The target was a bacterial blue (type 1) copper domain-containing protein.

Target sequence: MRKFGRMGWVFPGLLLAAPLAAQGSGPAAELEPATIEVRMVDKGPTRFVFEPADIQVRPGDRVVWVQAGVMPHNVEFTEGPPEFAIAGVPASPFLTMKGQRWELVIDERFEAGRYAYICTPHVAMGMRGTIEVLDGSK

Starting binder sequence: MDEVFEFFNKMTPEEVEELLKLYEGQYRLFKRLAKNSGGADRERYEEVLEMFDIYIDRLKAKQ

Modelled complex:
Amino acid sequence: MRKFGRMGWVFPGLLLAAPLAAQGSGPAAELEPATIEVRMVDKGPTRFVFEPADIQVRPGDRVVWVQAGVMPHNVEFTEGPPEFAIAGVPASPFLTMKGQRWELVIDERFEAGRYAYICTPHVAMGMRGTIEVLDGSK
Amino acid sequence: MDEVFEFFNKMTPEEVEELLKLYEGQYRLFKRLAKNSGGADRERYEEVLEMFDIYIDRLKAKQ
Repeated sequence: MRKFGRMGWVFPGLLLAAPLAAQGSGPAAELEPATIEVRMVDKGPTRFVFEPADIQVRPGDRVVWVQAGVMPHNVEFTEGPPEFAIAGVPASPFLTMKGQRWELVIDERFEAGRYAYICTPHVAMGMRGTIEVLDGSK
Repeated sequence: MDEVFEFFNKMTPEEVEELLKLYEGQYRLFKRLAKNSGGADRERYEEVLEMFDIYIDRLKAKQ
């Protein structure tokens, strides 16, 4: 190299200092789609909930709803950003048996923004949830 | 093993009555929605009504 001797290419202290705390799988975890589990819970005789009710996801993540109780539950999207086509995400079937699952990949149908959904039969009993799809460009 | 039956067996008579009233109210709502809808929306509401019929009957039997 005839004239590039800038020390900006060499940060040995930063390289040596950062890695021990980050020995974990942070970069690898960010490259893999995450799976976020939401439980559908019979919280009481007249109380039915999604747990967690509010989640944040990135494009490509998978959301899995799991029937954790015995009363019939589904997932029906009711709100989203202006470009969201609710008809493009049909309501889930009813999950009537403990351990039944329904999955949704946060694909191109889901632009960044806030989405709301309900359990159709139990919306009057407060069974609602939200998904915040994070902006992948940020 | 009927886990719904067991769930209802753990409820007090007052809790059974409360859930039944909530379900009957929702049934009336979805009946109006189905009547005023067509196509896929109506089919979805009718599935909800069929589900409510089953569970309302079970709650009434528990009273």

All structures and binding effects described here were computed, not measured.

## Candidate 1

Binder glutamate 18 was changed to glutamine and leucine 29 to valine, both in helix 2. Glu18 had rested against target Thr46, whereas Leu29 had no persistent target contact. The variant was predicted to bind better than the starting design and became the running best. Gln18 still met target Thr46 and Val29 stayed off the interface, so the contacts did not explain the gain.

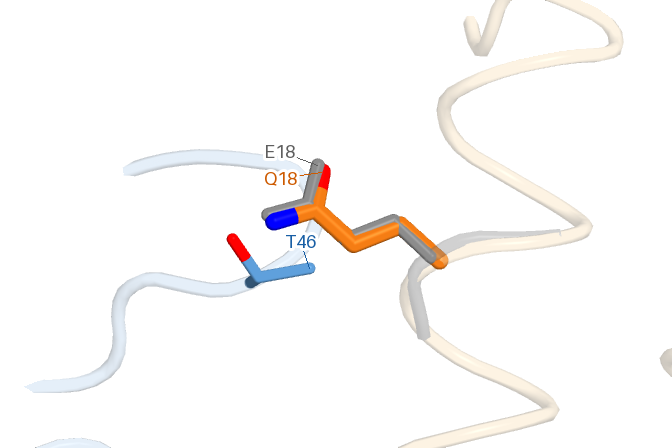
Binder glutamate 18 to glutamine beside target Thr46, with the old side chain gray, the new one orange and the target blue. These views use one predicted model apiece and draw its polar contacts as dashes; a bond that most other predictions lack is treated as absent in the text.

## Candidate 2

Binder glutamine 18 was returned to glutamate, alongside leucine 33 to lysine and arginine 44 to histidine. Gln18 had touched target Thr46, Leu33 had lain off the interface, and Arg44, in helix 3, had formed a salt bridge with target Glu76 and touched Ala91. Predicted binding improved, and all three replacements were carried forward. Glu18 kept the Thr46 contact, Lys33 found no steady partner, and His44 hydrogen-bonded to target Glu76. A compact hydrogen-bonding ring may suit this carboxylate, although its contribution was not isolated.

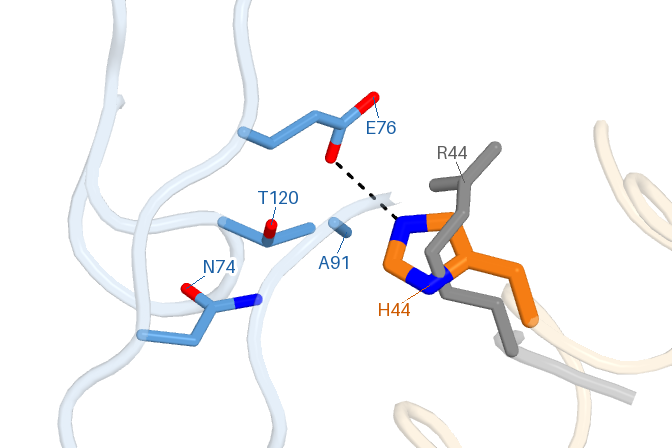
Binder arginine 44 to histidine, with target Asn74, Glu76, Ala91 and Thr120.

## Candidate 3

Binder phenylalanine 30, which had packed from helix 2 against target Thr120, was changed to isoleucine. With this replacement the complex was expected to form more readily, and the candidate became the running best. Ile30 only grazed Thr120, but binder Gln26 gained a hydrogen bond to that residue's backbone, and binder Val4 reached target Met71 and Pro72. Binder Tyr23, Gln26 and His44 stopped packing against target Met71, Ala124 and Glu76, respectively. Removing the bulky ring probably let the binder settle more favorably.

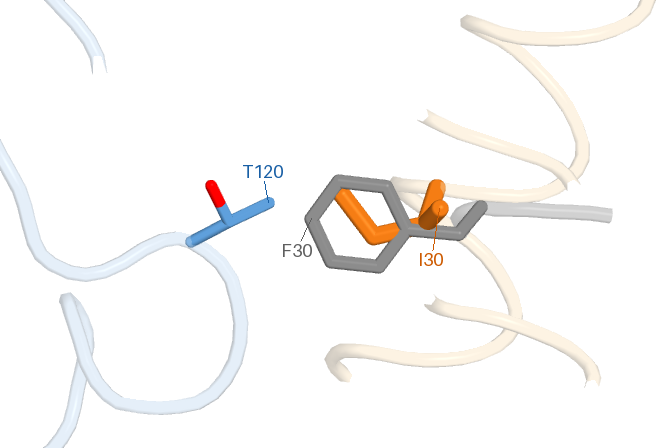
Binder phenylalanine 30 to isoleucine, with target Thr120.

## Candidate 4

The binder replacements were phenylalanine 7 to leucine, leucine 19 to glutamate and leucine 22 to phenylalanine. Phe7, in helix 1, had nestled among target Asp42, Pro45, Phe48, Val70 and Met71. Both leucines, in helix 2, had touched target Thr46, and Leu22 also Met125. The variant was predicted to bind far worse and was dropped. No reliable bound arrangement emerged. Poorer filling at position 7, charge at 19 or crowding at 22 could each have been responsible.

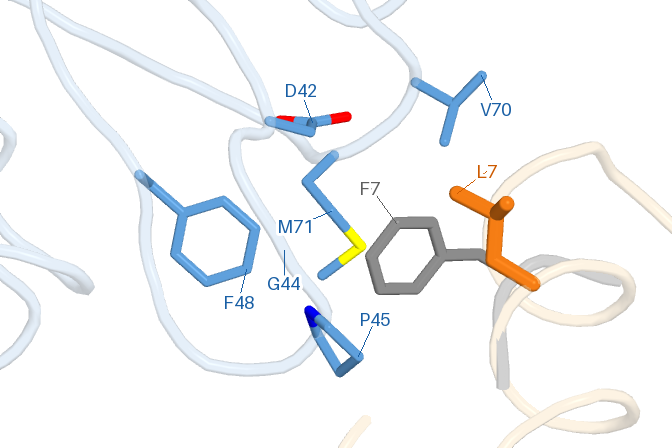
Binder phenylalanine 7 to leucine, laid onto the earlier design's pose, with target Asp42, Pro45, Phe48, Val70 and Met71.

## Candidate 5

Binder valine 4 was changed to glycine and leucine 19 to methionine. Val4 had contacted target Met71 and Pro72, and Leu19 target Thr46. Computed binding deteriorated sharply, and the running best stood. The binder could not be placed with confidence. Glycine removes a nonpolar side chain and may have loosened helix 1, though the methionine could also have contributed.

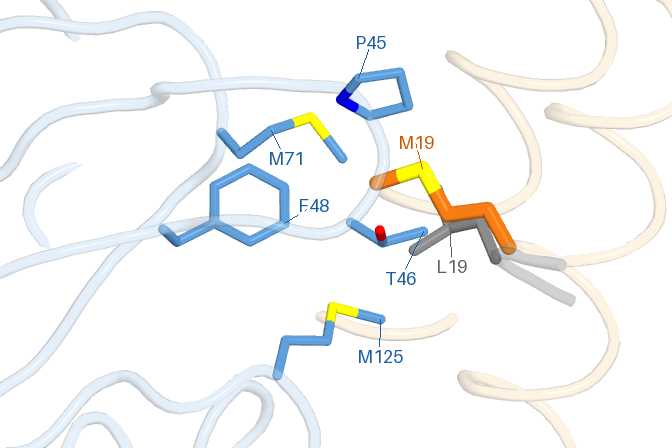
Binder leucine 19 to methionine, with target Pro45, Thr46, Phe48, Met71 and Met125.

## Candidate 6

In binder helix 2, glutamate 17 was changed to lysine and glutamine 26 to arginine. Glu17 had no lasting target contact, while Gln26 had hydrogen-bonded to the target Thr120 backbone and touched Pro121. The complex was expected to form about as readily as before, and neither replacement was kept. Lys17 stayed clear of the target. Arg26 preserved the glutamine's interactions and also reached target Val123, suggesting that another long hydrogen-bond donor could serve here.

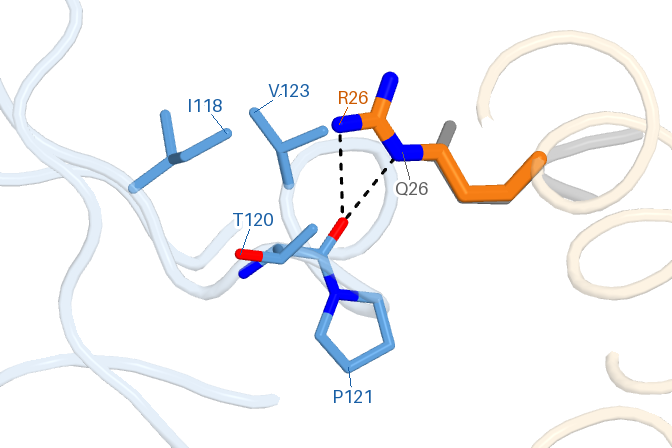
Binder glutamine 26 to arginine, with target Ile118, Thr120, Pro121 and Val123.

## Candidate 7

Binder glutamate 15 was changed to alanine and phenylalanine 52 to histidine. Glu15, in helix 2, had lain against target Pro45, and Phe52, in helix 3, against target Pro121. This variant was discarded, with much weaker predicted binding. Both new residues still met their prolines. Binder Val48 gained contact with target Pro121 as Gln26 lost it, and binder Tyr55 reached target Met71. Polar histidine may have matched the nonpolar proline ring poorly, or alanine may have covered too little of Pro45.

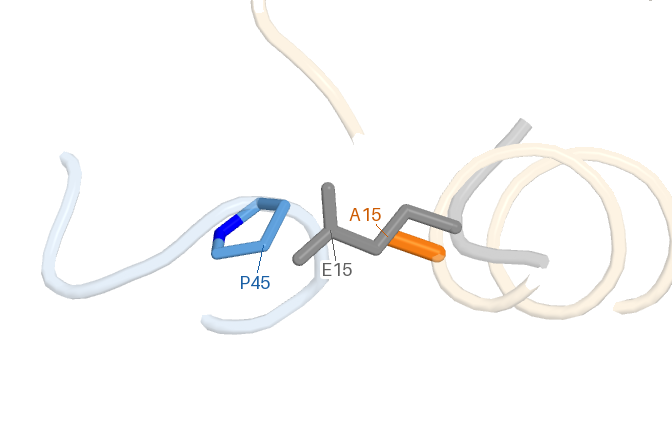
Binder glutamate 15 to alanine, with target Pro45.

## Candidate 8

The sole replacement was binder phenylalanine 52 to tyrosine, at the contact with target Pro121. Modelled binding deteriorated, so phenylalanine was retained. Tyr52 packed against Pro121 and hydrogen-bonded to its backbone, while binder Glu47 and Val48 reached target Phe94 and Pro121, respectively. However, binder Gln26 lost its hydrogen bond to target Thr120 and traded Pro121 for Ala124. Accommodating the hydroxyl apparently cost more than its new bond returned.

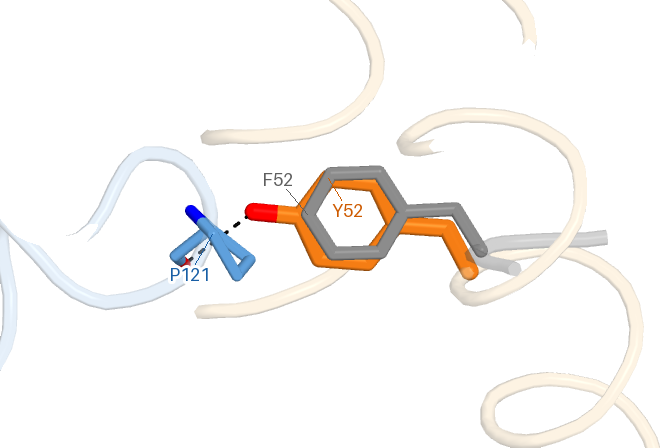
Binder phenylalanine 52 to tyrosine, with target Pro121.

## Candidate 9

Binder valine 4 was changed to lysine and phenylalanine 52 to tryptophan. Val4 had leaned on target Met71 and Pro72, and Phe52 on target Pro121. The complex was predicted to form far less readily, and the pair was rejected. Lys4 merely brushed target Val70. Trp52 spread across target Pro72, Pro121 and His122, while binder Met51 lost Pro121. The larger ring may have displaced its neighbor, and lysine probably substituted poorly for a compact nonpolar group.

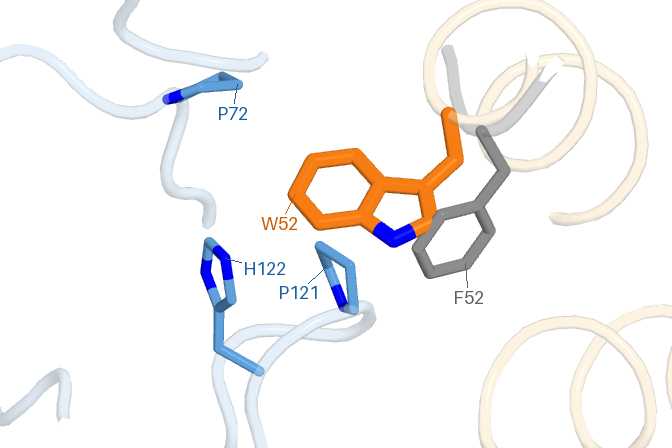
Binder phenylalanine 52 to tryptophan, with target Pro72, Pro121 and His122.

## Candidate 10

Binder glutamate 18 was changed to isoleucine and glutamine 26 to histidine. Glu18 had touched target Thr46, and Gln26 target Pro121 and the Thr120 backbone. The variant was computed to bind far worse and was set aside. Ile18 and His26 kept the packing, but the backbone hydrogen bond vanished. Binder Val4, Leu22 and Tyr45 also lost packing against target Pro72, Thr46 and Glu76, respectively. Histidine perhaps lacked the flexible reach of glutamine or arginine, though Ile18 could not be excluded as a cause.

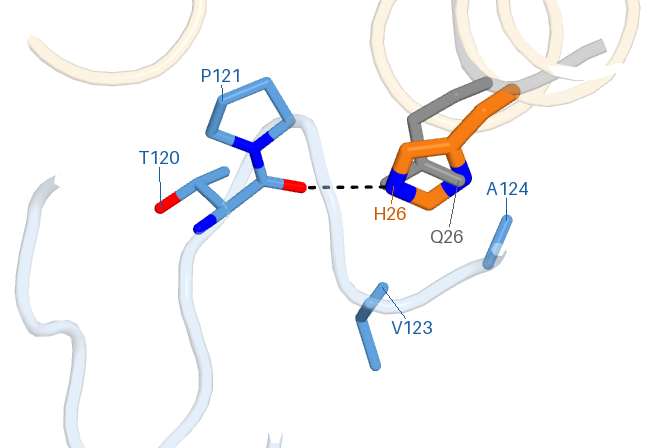
Binder glutamine 26 to histidine, with target Thr120, Pro121, Val123 and Ala124.

## Candidate 11

The binder replacements were phenylalanine 7 to arginine, glutamate 18 to asparagine and histidine 44 to tyrosine. Phe7 had occupied the target patch around Phe48 and Met71, Glu18 had met target Thr46, and His44 had engaged target Glu76 and Ala91. Predicted binding fell steeply, and none was adopted. The bound arrangement was too uncertain to interpret, but a charge in the largely nonpolar patch was a plausible cause.

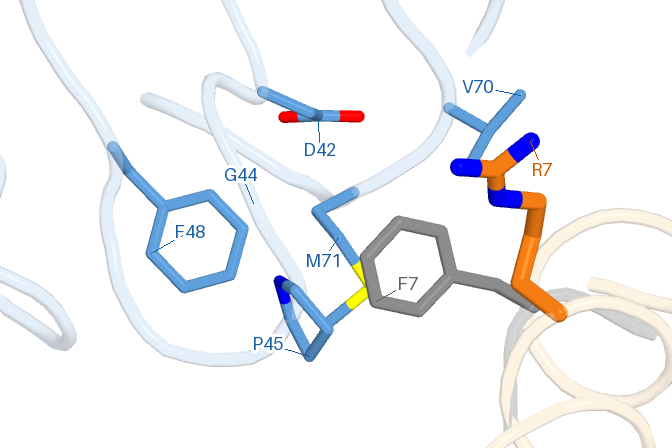
Binder phenylalanine 7 to arginine, laid onto the earlier design's pose, with target Asp42, Pro45, Phe48, Val70 and Met71.

## Candidate 12

Binder phenylalanine 8 was changed to tyrosine, leucine 22 to valine and glutamine 26 to leucine. Phe8, in helix 1, had touched target Met71, Leu22 target Thr46 and Met125, and Gln26 target Thr120 and Pro121. The complex was expected to form much less readily, leaving the running best unchanged. Tyr8 kept Met71, but Val22 reached only Met125 and Leu26 only Pro121. Nearby contacts also shifted, with binder Val4 moving to target Val70 and binder Leu19 leaving target Thr46. Valine's shorter reach and the leucine side chain's inability to hydrogen-bond may both have mattered.

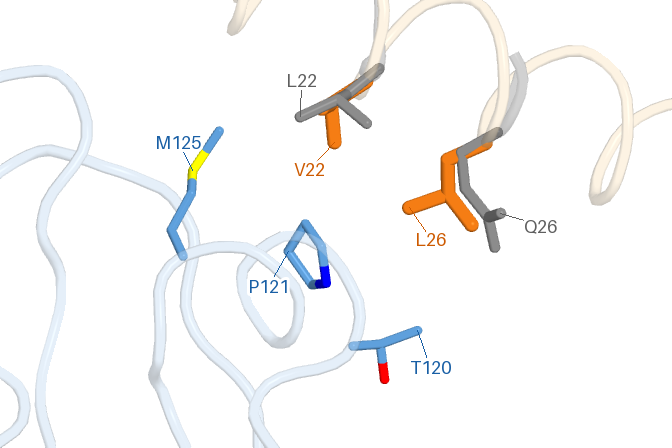
Binder glutamine 26 to leucine and leucine 22 to valine, with the old binder laid onto the new pose beside target Thr120, Pro121 and Met125.

## Candidate 13

Binder isoleucine 30 was changed to valine and methionine 51 to serine. Ile30 had skimmed target Thr120, whereas Met51, in helix 3, had spanned target Pro72, Phe94 and Pro121. The variant was dropped, its predicted binding being far poorer. Val30 remained marginal, and Ser51 made no sustained contact. A small polar residue probably left that hydrophobic surface uncovered, although the replacements were not tested separately.

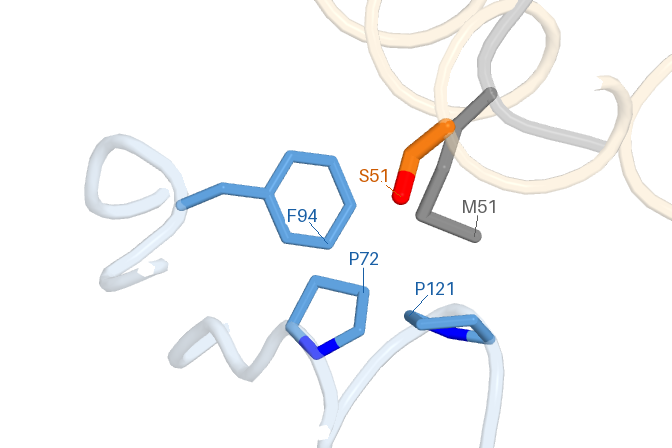
Binder methionine 51 to serine, with target Pro72, Phe94 and Pro121.

## Candidate 14

Binder asparagine 9, a helix 1 residue with no regular target partner, was changed to aspartate. Computed binding remained comparable, and the replacement was not carried forward. Asp9 also lay outside the interface, which likely explained why the added charge mattered little.

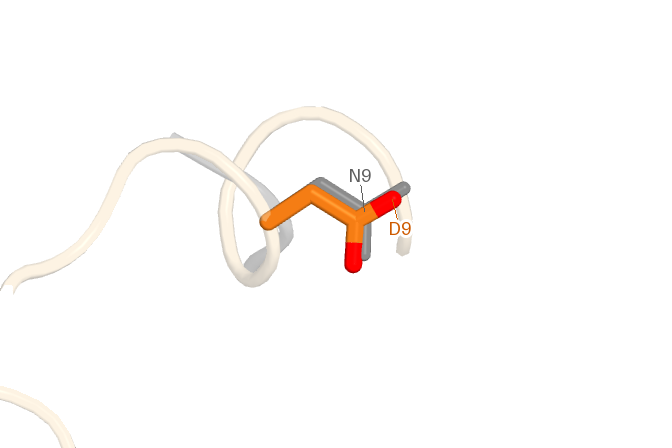
Binder asparagine 9 to aspartate, with no target residue near enough to draw.

## Candidate 15

Binder leucine 19, leucine 22 and tyrosine 55 were each changed to phenylalanine. The leucines had covered target Thr46, with Leu22 extending to Met125, and Tyr55, in helix 3, had met target Pro72. The complex was predicted to form far less readily, and the candidate was rejected. No trustworthy placement was obtained. Rigid rings on adjacent turns of helix 2 may have crowded the interface, while the effect of losing the tyrosine hydroxyl remained unknown.

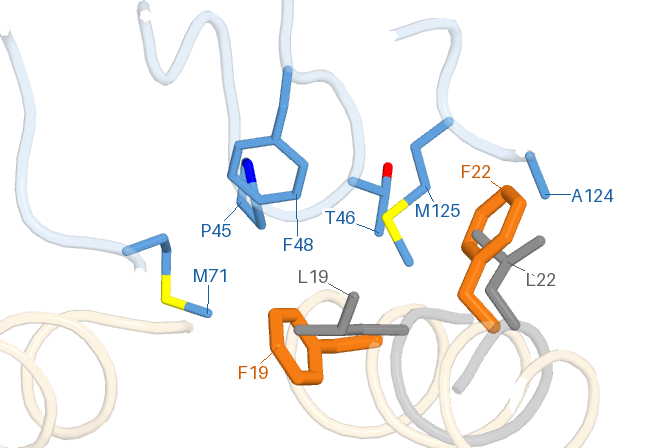
Binder leucines 19 and 22 to phenylalanine, with target Pro45, Thr46, Phe48, Met71, Ala124 and Met125.

## Candidate 16

In binder helix 2, leucine 19 was changed to isoleucine and tyrosine 23 to phenylalanine. Leu19 had touched target Thr46, and Tyr23 had packed against target His122 and Met125, hydrogen-bonding to the histidine. The variant brought no clear predicted gain or loss and was not kept. Ile19 retained Thr46, while Phe23 held only Met125. Binder Leu22 left target Thr46, and binder Glu47 and Val48 reached target Phe94 and Pro121, respectively. The hydrogen bond therefore seemed dispensable, or was offset by new packing.

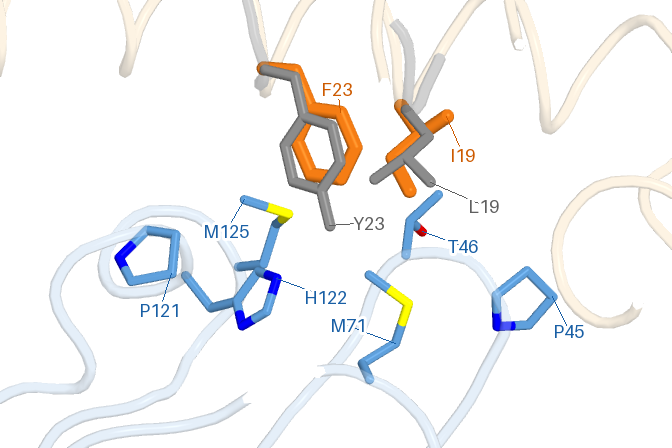
Binder tyrosine 23 to phenylalanine and leucine 19 to isoleucine, with target residues including Thr46, His122 and Met125.

## Candidate 17

The binder replacements were leucine 22 to tryptophan, glutamine 26 to arginine and phenylalanine 52 to isoleucine. Leu22 had contacted target Thr46 and Met125, Gln26 target Thr120 and Pro121, and Phe52 target Pro121. Modelled binding deteriorated greatly, and the running best stood. Trp22 exchanged Thr46 for target Ala124, Arg26 kept the backbone hydrogen bond, and Ile52 still met Pro121. Binder Tyr45 no longer packed against target Glu76. Because arginine had been tolerated in candidate 6, the altered shapes at 22 and 52 were the likelier causes.

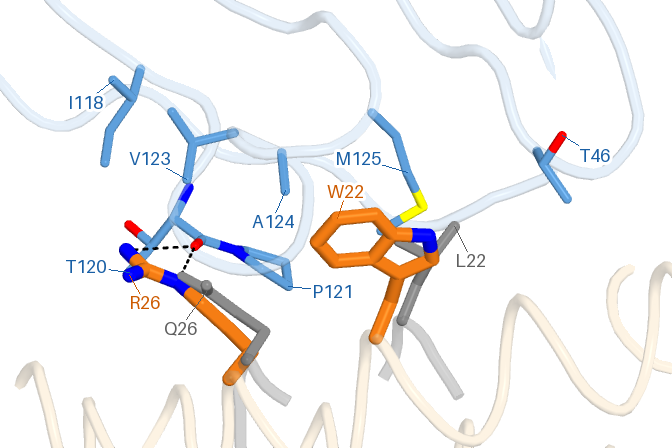
Binder glutamine 26 to arginine and leucine 22 to tryptophan, with target Thr46, Thr120, Pro121, Val123, Ala124 and Met125.

## Candidate 18

Binder phenylalanine 7 was changed to lysine and leucine 22 to tryptophan. Phe7 had filled the target patch around Phe48 and Met71, and Leu22 had bridged target Thr46 and Met125. The complex was expected to form much less readily, and both replacements were discarded. The binder's position was left unresolved. A charged, flexible chain probably could not stand in for the aromatic ring, and tryptophan may have added crowding.

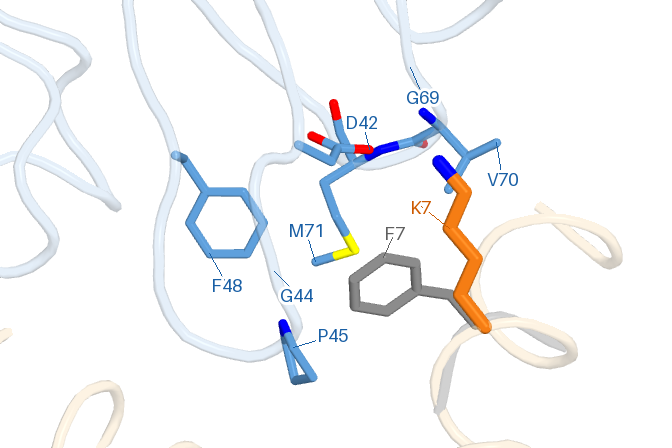
Binder phenylalanine 7 to lysine, laid onto the earlier design's pose, with target Asp42, Pro45, Phe48, Val70 and Met71.

## Candidate 19

Binder isoleucine 30 was returned to phenylalanine and histidine 44 to arginine. Ile30 had lightly touched target Thr120, and His44 had hydrogen-bonded to target Glu76 and contacted Ala91. The variant was predicted to bind worse and was dropped. Both restored residues packed against target Thr120, and Arg44 regained its salt bridge to Glu76. Despite some added packing elsewhere, binder Val4 lost target Pro72 and binder Tyr23 lost target His122. As candidate 3 had suggested, bulk near Thr120 may have shifted the binder unfavorably.

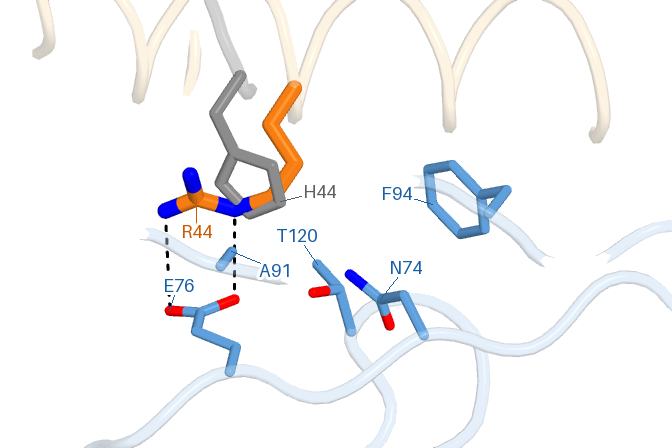
Binder histidine 44 to arginine, with target Asn74, Glu76, Ala91, Phe94 and Thr120.

## Resulting design and target preferences

Candidate 3 was the best overall, with far better predicted binding than the starting design and a confidently modelled interface. It carried leucine 29 to valine, phenylalanine 30 to isoleucine, leucine 33 to lysine and arginine 44 to histidine.

Final binder sequence: MDEVFEFFNKMTPEEVEELLKLYEGQYRVIKRKAKNSGGADREHYEEVLEMFDIYIDRLKAKQ

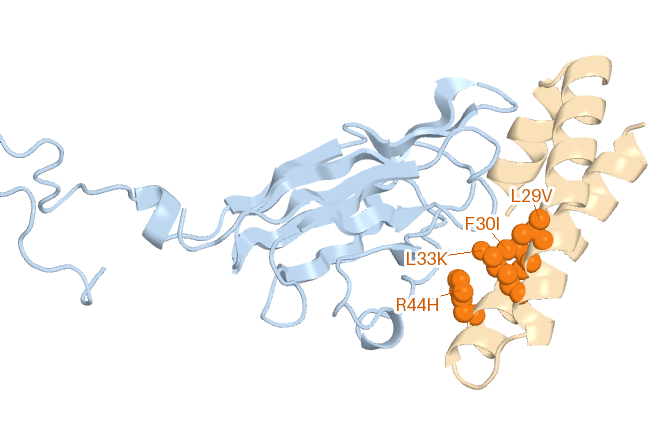
The final complex, with the target pale blue, the binder pale orange and the side chains that differ from the start as orange spheres.

The predictions favored closely fitted nonpolar side chains over the target's prolines and methionines. In binder helix 1, these were Val4 against target Met71 and Pro72, and Phe7 in the patch around target Phe48. In helix 2, they were leucine-sized aliphatic residues at 19 and 22, beside target Thr46 and Met125. In helix 3, they were Met51 across target Pro72, Phe94 and Pro121, and Phe52 on Pro121. Most of these preferences were inferred from combined replacements, as only positions 30 and 52 were tested alone at the interface.

Among polar contacts, the predictions favored a flexible donor at binder position 26, glutamine or arginine, for the target Thr120 backbone, and were consistent with histidine at 44 facing target Glu76. They disfavored phenylalanine at 30, tyrosine at 52, and combinations that placed charge at 4, 7 or 19, shrank 4, 22 or 51, or put aromatic rings at 19 or 22. An added hydrogen bond or salt bridge brought no predicted benefit when established contacts were lost alongside it.